# Fitting a minibinder to ribosomal RNA small subunit methyltransferase G

The target was bacterial ribosomal RNA small subunit methyltransferase G, an enzyme that methylates 16S rRNA. The site lay mainly near its C-terminus, spanning a loop, a short helix and neighbouring strands.

Target sequence: METENRRLLIEGAKAFQIDMNKRMMEAFDLYLRELLKWNQKINLTAIRSEKGIVLKHFLDSLSVFPHLPKISSLLDIGSGAGFPGIPLKMIQPSLEVTLIDSVRKKVDFQRHIIRTLGLKGIDAIHGRIQDKEILRSLEGRFDGTIARAFSDLKTLLTLSFPFLKKGGTLLAMRGEEIEPLSLTEQSRYLLQKSVQFNLPFSPIKRSLLLFKKF

Starting 94-residue binder: QKEERVVIPITLDPPYKDNPEAAIKKAKKVEKNKIRFLKEIEDEQERENAEAQLEILREFIKKLEEAKDKGLSPGELKFNAEEVYERFLRRRRR

This is the structural model for those sequences.
Amino acid sequence: METENRRLLIEGAKAFQIDMNKRMMEAFDLYLRELLKWNQKINLTAIRSEKGIVLKHFLDSLSVFPHLPKISSLLDIGSGAGFPGIPLKMIQPSLEVTLIDSVRKKVDFQRHIIRTLGLKGIDAIHGRIQDKEILRSLEGRFDGTIARAFSDLKTLLTLSFPFLKKGGTLLAMRGEEIEPLSLTEQSRYLLQKSVQFNLPFSPIKRSLLLFKKF
Amino acid sequence: QKEERVVIPITLDPPYKDNPEAAIKKAKKVEKNKIRFLKEIEDEQERENAEAQLEILREFIKKLEEAKDKGLSPGELKFNAEEVYERFLRRRRR
Repeated sequence: METENRRLLIEGAKAFQIDMNKRMMEAFDLYLRELLKWNQKINLTAIRSEKGIVLKHFLDSLSVFPHLPKISSLLDIGSGAGFPGIPLKMIQPSLEVTLIDSVRKKVDFQRHIIRTLGLKGIDAIHGRIQDKEILRSLEGRFDGTIARAFSDLKTLLTLSFPFLKKGGTLLAMRGEEIEPLSLTEQSRYLLQKSVQFNLPFSPIKRSLLLFKKF
Repeated sequence: QKEERVVIPITLDPPYKDNPEAAIKKAKKVEKNKIRFLKEIEDEQERENAEAQLEILREFIKKLEEAKDKGLSPGELKFNAEEVYERFLRRRRR
């Protein structure tokens, strides 16, 4: 990782109350190198620059940390190249994380990163969140669910509902605009919190919505 | 970081867009459930967020009833949840 981009990660993380240590920086550097390497052969991300990955993937993922409720278990839905679930696990090792993605090659990469970084208490599952086998094995197991840009908000709330414990929290990572919700979603969730902000060193606006399951 | 807006625009599922009685009934059921859960909330910030959502829903029900009285379908209703929320915040500051 270039010196300037390493500095952006360290300083950007401070905005999210994260003090990056040497071990974390080495892990993020390795994650970055592996992501760039694998992305040459499979399409893990459209973002192909080191700086873009730091700003739009690493720091975007870490933006969740100061708003993460006190939870033991988190399901990352449509996790792609492991965002945000793997960065959050790297910062909070006590968090038990399950990643799920329908694309086998993305799950293969997630498993590779988990092994390469020596992460414990994190698992990657190939499957569709709608599948009956996934529902049967994971239903009601999570204190939290999280997704970045996964489908429209209504669909995310619907798909996440059976995996959350009662009183559990869905963390929805959205762009600037907030999609409307129907009375059905309003009957199932309480909007606990919303935060709007710019990504560090970027004009890109994000929203983070926290929904508590009734 | 800039702190929260609790505002999500309300829309109706297709079955309710053309049935004012069903839309009002569903909305009132949601209101009753939110009142029940409000009683269980201990955290002050969560309670304020729940109260704001309840206020927004109550205004929405009022607009649904007005639209029904005018012969308008629920799907034609225009509703400004953000305006209701800002009004709620101003009352809380006093």

All structures and effects on binding were computed, not measured, with each verdict reflecting a prediction model's assessment of the interface. Each trial was compared with the working design, the best one up to that point. Substituted residues belong to the binder, and their contact partners to the target.

## The binder's N-terminal loop and helices

The first trial put phenylalanine in place of Asp13, a loop residue that formed a salt bridge with the target's Lys154 and hydrogen bonds to Ser182 and Thr184, despite the like-charged Glu185 nearby. The variant was predicted to bind far worse and was dropped. The model could not place it reliably, plausibly because an aromatic ring cannot replace those polar interactions.

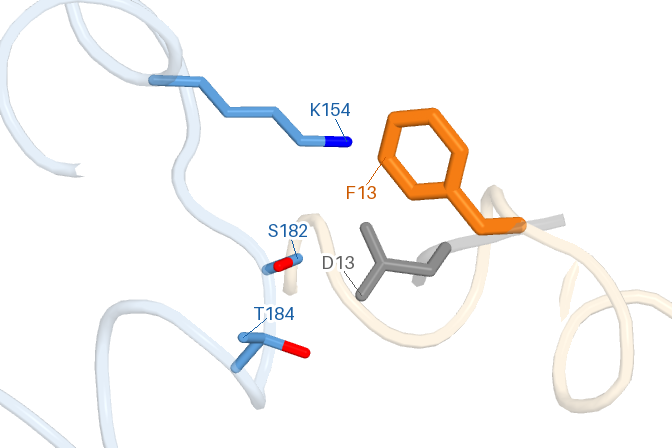
Phenylalanine in place of Asp13, overlaid on the earlier pose near Lys154, Ser182 and Thr184, with the old side chain gray, the new one orange and target residues blue. In every panel, a dashed line is a polar contact in that particular model; some don't hold up in repeat predictions, and the text doesn't count them.

Next came isoleucine in place of Lys26, which rested against the target's Leu183 from the first helix. This was predicted to be neutral and was not kept. Isoleucine touched Leu183 and Ser187, but the binder's Ala27 lost Leu183. Lysine's aliphatic stem may already have supplied enough nonpolar surface.

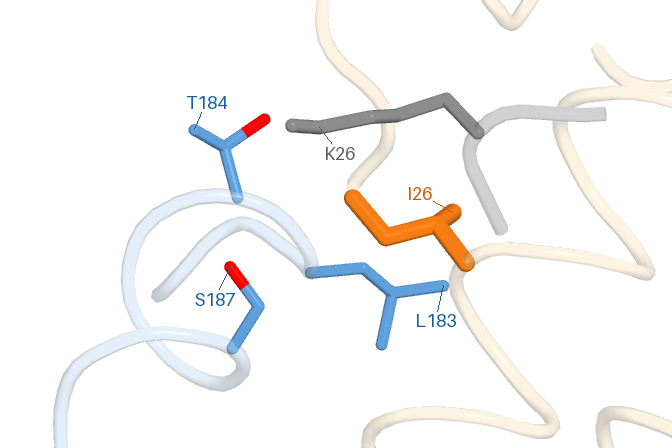
Isoleucine in place of Lys26, beside the target's Leu183, Thr184 and Ser187.

Leucine was then tried in place of Ile8, a loop residue nestled among the target's Ile178, Pro180, Leu181, Leu191 and Phe211. Predicted binding hardly changed, so isoleucine stayed. Leucine retained Leu181, Leu191 and Phe211, apparently enough of this hydrophobic patch.

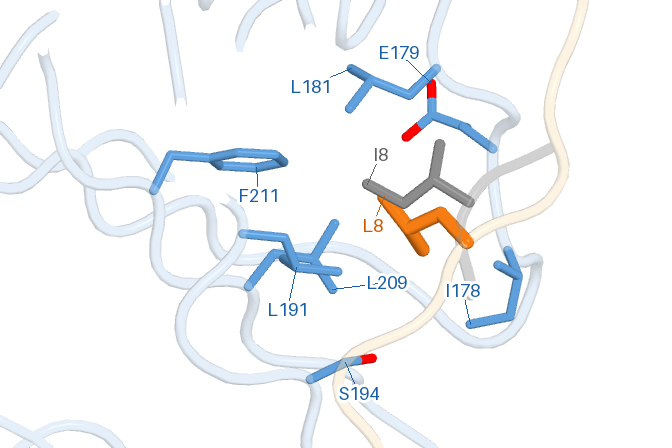
Leucine in place of Ile8, among the target's Ile178, Leu181, Leu191 and Phe211.

## Around the target's Leu183

On the second helix, methionine went in place of Leu57, which only grazed the target's Leu183. The substitution was predicted to improve binding and entered the working design. Methionine settled against Leu183, probably because its longer, flexible chain spanned the gap. The binder's Asn33 also gained contacts with the Ser187 backbone and Phe214, while its Lys34 lost its hold on Gln186.

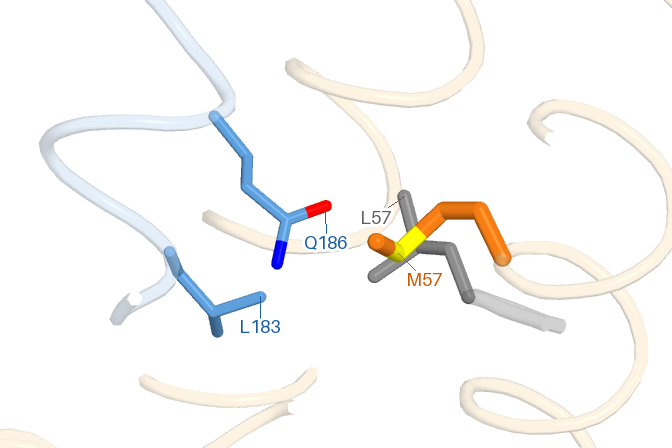
Methionine in place of Leu57, with the target's Leu183 and Gln186.

Serine in place of Leu12 altered a loop residue that lay against the same Leu183. By the model, this variant was less likely to bind, and it was discarded. Serine made no lasting contact, and the binder's Asp13 lost its hydrogen bond to Ser182. A small polar group presumably covered leucine poorly, even though the binder's Tyr16 now reached it.

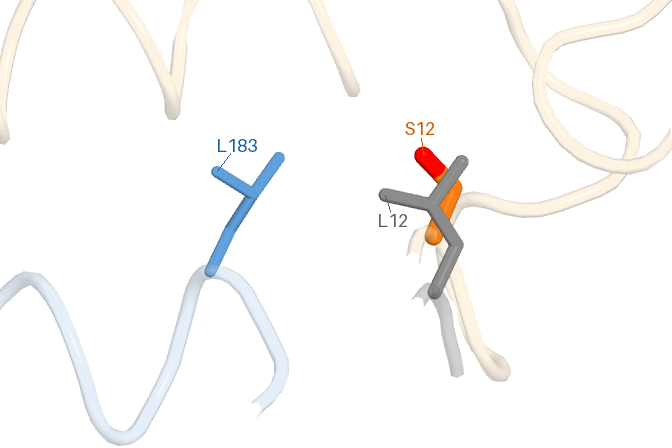
Serine in place of Leu12, near the target's Leu183.

The next trial put glycine in place of Ala23, a first-helix residue with only marginal contact to Leu183. It was predicted to be deleterious, and alanine remained. That contact stayed marginal, but the binder's Asp13 lost its salt bridge to Lys154. Glycine may have loosened the helix and, indirectly, the nearby loop.

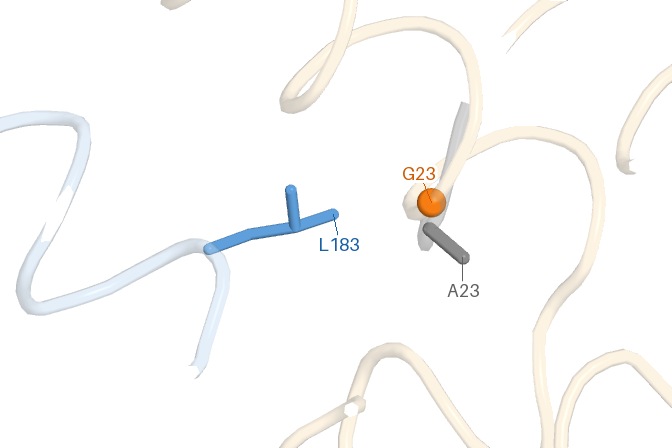
Glycine in place of Ala23, near the target's Leu183.

## The extended loop along the target's surface

Proline was tried in place of Ile8, which at this stage touched the target's Pro180, Leu181, Leu191 and Phe211. The predicted benefit was large, and proline joined the working design. It contacted Ile178, Leu181 and Leu191, while the binder's Val6 gained a backbone hydrogen bond with Ser194 and contact with Val195.

Since leucine had been neutral here, hydrophobicity alone seemed an unlikely explanation. Proline's ring restricts the backbone and may have held the loop in a shape suited to the target's strand.

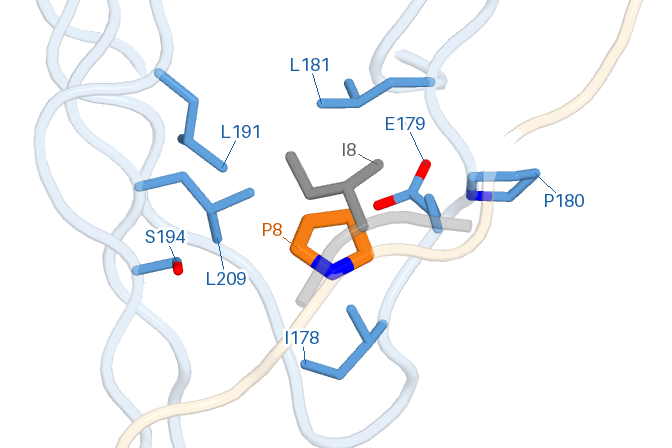
Proline in place of Ile8, with the target's Ile178, Leu181, Leu191 and Ser194.

One trial combined glutamine in place of Glu4, methionine in place of Ile10 and histidine in place of Phe60. Glu4 had a backbone hydrogen bond with the target's Gln196, Ile10 brushed Leu181 and Gln186, and Phe60, on the second helix, leaned on Leu183. The combination was predicted to impair binding and was set aside. Glutamine and methionine behaved like their predecessors, whereas histidine scarcely reached Leu183. Lost hydrophobic cover was a plausible cause, though no substitution was tested alone.

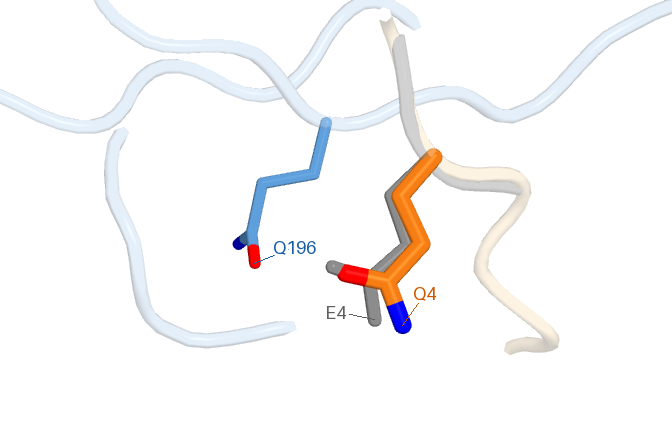
Glutamine in place of Glu4, beside the target's Gln196.

Aspartate went in place of Pro9, which sat on the target's Pro180 and shared a backbone hydrogen bond with Leu181. This was predicted to be harmful and went no further. Both contacts survived, but the binder's N-terminus rearranged, with Glu3 losing His67 and Val195, and Glu4 losing Gln196. Reduced loop rigidity, or an added charge near the target's Glu179, could have been responsible.

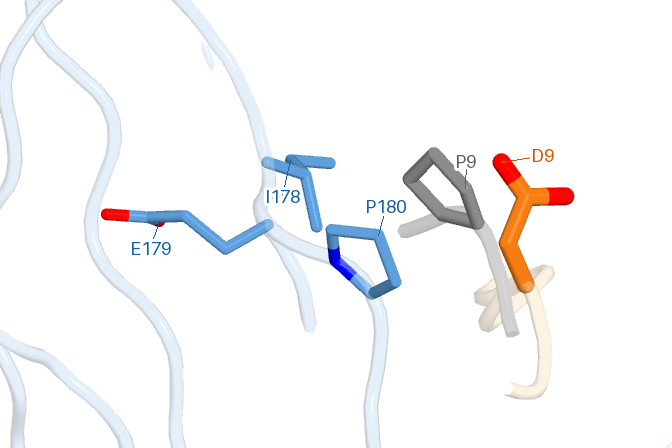
Aspartate in place of Pro9, near the target's Ile178, Glu179 and Pro180.

## The edges of the interface

At the binder's tip, methionine was tried in place of Gln1, which by then had no stable target contact. It was predicted to be harmless but no help, so glutamine stayed. Methionine reached the target's Phe16 and Phe197, though contacts from a presumably mobile terminus may count for little.

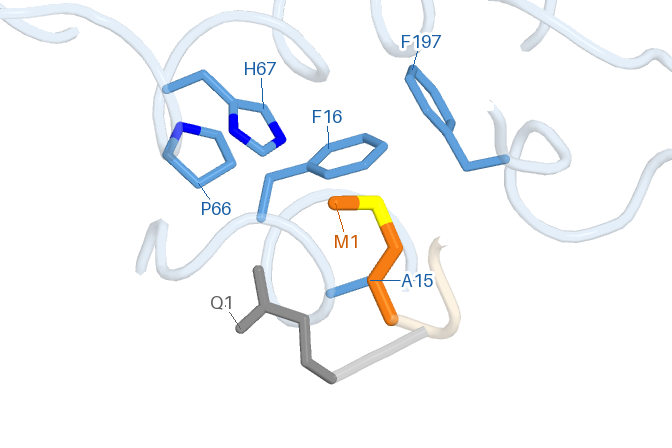
Methionine in place of Gln1, with the old binder overlaid on the new pose near the target's Phe16, His67 and Phe197.

On the first helix, tyrosine went in place of Phe37, which lay against the target's Leu190, Lys212 and Phe214. The model found it about as likely to bind, and it was not adopted. Tyrosine added a hydrogen bond to Gln192 but gave up Phe214, and the binder's Gln53 lost Leu191. Gains and losses may have cancelled.

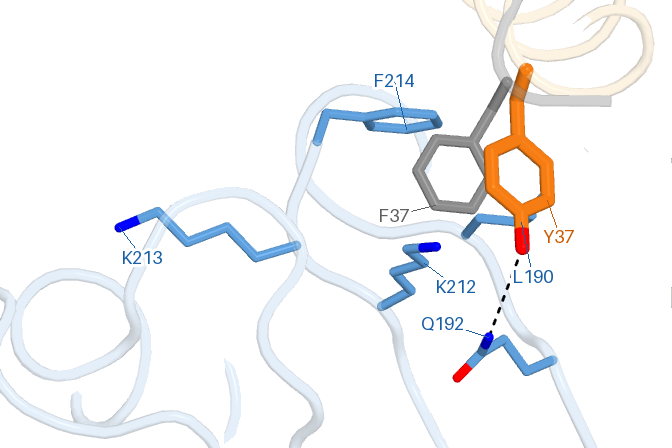
Tyrosine in place of Phe37, among the target's Leu190, Gln192, Lys212 and Phe214.

Isoleucine in place of Glu4 revisited the residue bonded through its backbone to the target's Gln196. The predicted effect was neutral, leaving the working design unchanged. Isoleucine preserved the bond and added packing on Gln196, suggesting that the main chain mattered more here than the side chain.

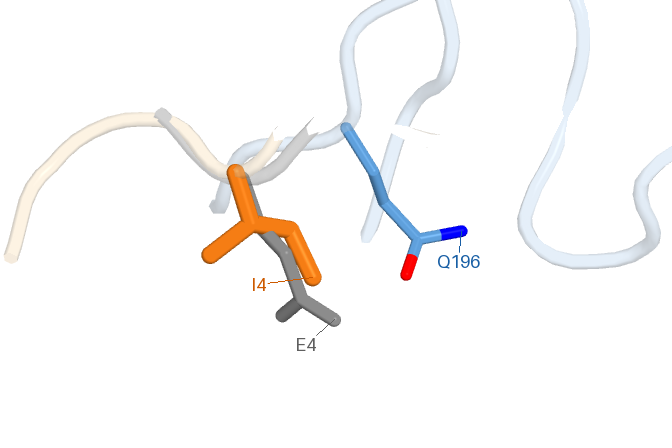
Isoleucine in place of Glu4, beside the target's Gln196.

Another trial brought together lysine in place of Glu4, glutamate in place of Pro9 and valine in place of Phe60, whose respective partners were Gln196, Pro180 with Leu181, and Leu183. The variant was predicted to bind worse and was dropped. The backbone bonds persisted, but glutamate lost Pro180 and valine lost Leu183. Either loss would fit the earlier setbacks involving those positions, so the cause remained unresolved.

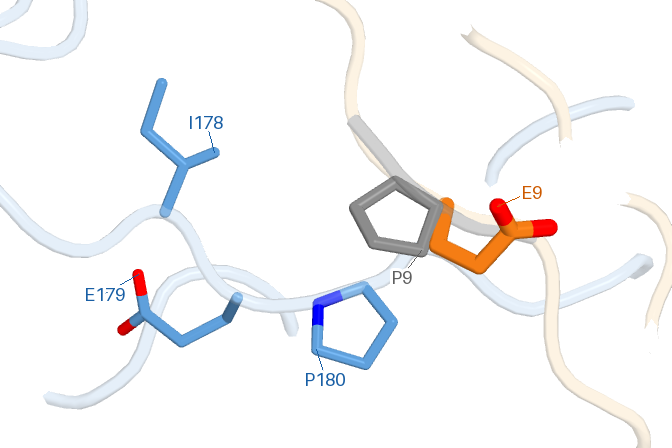
Glutamate in place of Pro9, near the target's Ile178, Glu179 and Pro180.

## The target's short helix and neighbouring strands

Phenylalanine was tried in place of Asn33, a first-helix residue that hydrogen-bonded to the target's Ser187 backbone and touched Phe214. Predicted binding stayed level, and asparagine was retained. The ring lay against both residues, apparently an even trade for the hydrogen bond.

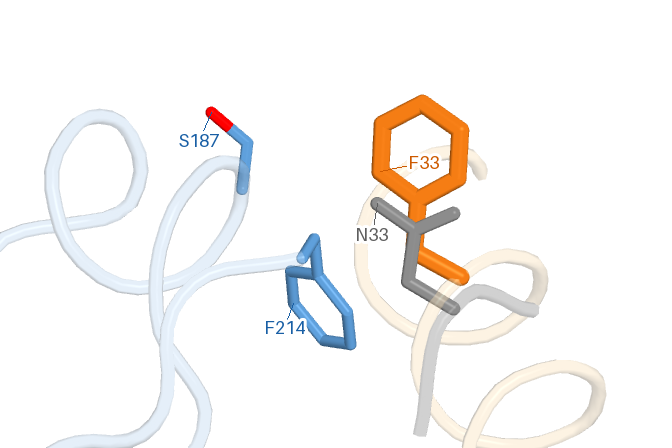
Phenylalanine in place of Asn33, with the target's Ser187 and Phe214.

Threonine went in place of Val6, which touched the target's Ile178, Ser194, Val195 and Gln196 and hydrogen-bonded to Ser194 through its backbone. This too was predicted to be neutral and was not carried forward. Threonine kept the backbone pairing and bonded to Ser194 through its hydroxyl, but lost Val195. Its valine-like shape probably made the exchange easy.

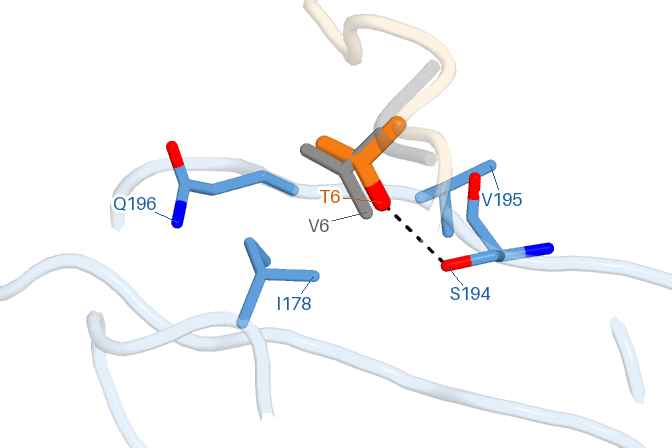
Threonine in place of Val6, along the target's Ile178, Ser194, Val195 and Gln196.

The first helix then received phenylalanine in place of Asn33, tyrosine in place of Lys34 and alanine in place of Phe37. Asn33 had engaged Ser187 and Phe214, Lys34 had skimmed Gln186, Leu190 and Phe214, and Phe37 had covered Leu190, Lys212 and Phe214. Together they were predicted to be beneficial, and all entered the working design.

The binder's Phe33 now spread across the target's Gln186, Ser187, Arg188, Tyr189 and Phe214. Tyr34 lay against Gln186 and Leu190 and hydrogen-bonded to Gln186, while Ala37 touched Phe214. Since Phe33 alone had been neutral, shrinking residue 37 may have made room for the new rings, but the individual contributions were not isolated.

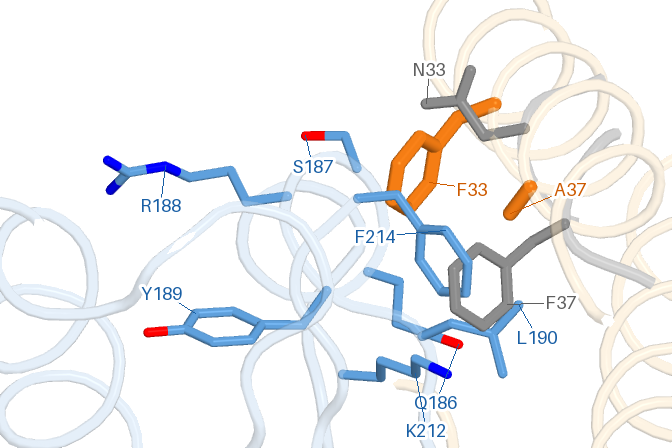
Phenylalanine in place of Asn33 and alanine in place of Phe37, with the target's Gln186 to Leu190, Lys212 and Phe214.

A further trial put asparagine in place of Phe33, lysine in place of Glu40 and asparagine in place of Glu46. Phe33 had the broad footprint just described, Glu40 touched Phe214, and Glu46, on the second helix, touched Gln192 and formed a salt bridge with Lys212. The set was predicted to be neutral and was not kept. Asn33 recovered its bond to Ser187, Lys40 made no steady contact, and Asn46 lost the salt bridge while bonding through its backbone to Gln192. Neither the ring nor that salt bridge appeared essential, although compensation could not be excluded.

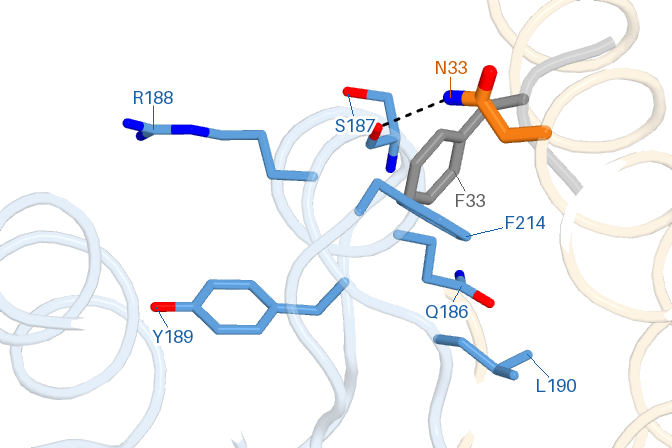
Asparagine in place of Phe33, with the target's Gln186 to Leu190 and Phe214.

## The interface as a whole

The best design carried Pro8, Phe33, Tyr34, Ala37 and Met57. It had a confidently modelled interface and was predicted to bind far better than the starting binder.

Final sequence: QKEERVVPPITLDPPYKDNPEAAIKKAKKVEKFYIRALKEIEDEQERENAEAQLEIMREFIKKLEEAKDKGLSPGELKFNAEEVYERFLRRRRR

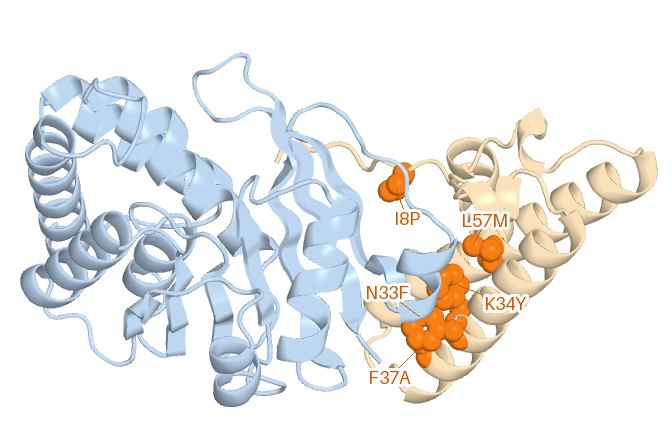
The whole final complex, with the target pale blue, the binder pale orange and side chains that differ from the start as orange spheres.

The predictions favored an extended binder loop pairing through its backbone with the target's Gln196, Ser194 and Leu181, using positions 4, 6, 9 and 11. They favored proline at 8 against the hydrophobic patch, proline at 9, and aspartate at 13 facing the target's Lys154. The target's Leu183 was best served by nonpolar cover from the binder's Leu12, Met57 and probably Phe60. Near the target's Gln186, Leu190 and Phe214, the model preferred aromatics at 33 and 34 with alanine at 37, taken as a set.

The predictions argued against an aromatic at 13, an acidic residue at 9, glycine at 23, a small polar residue at 12 and, less certainly, a smaller or more polar one at 60. Positions 1, 4, 6 and 26 tolerated the single substitutions tried, but new contacts there brought no predicted gain.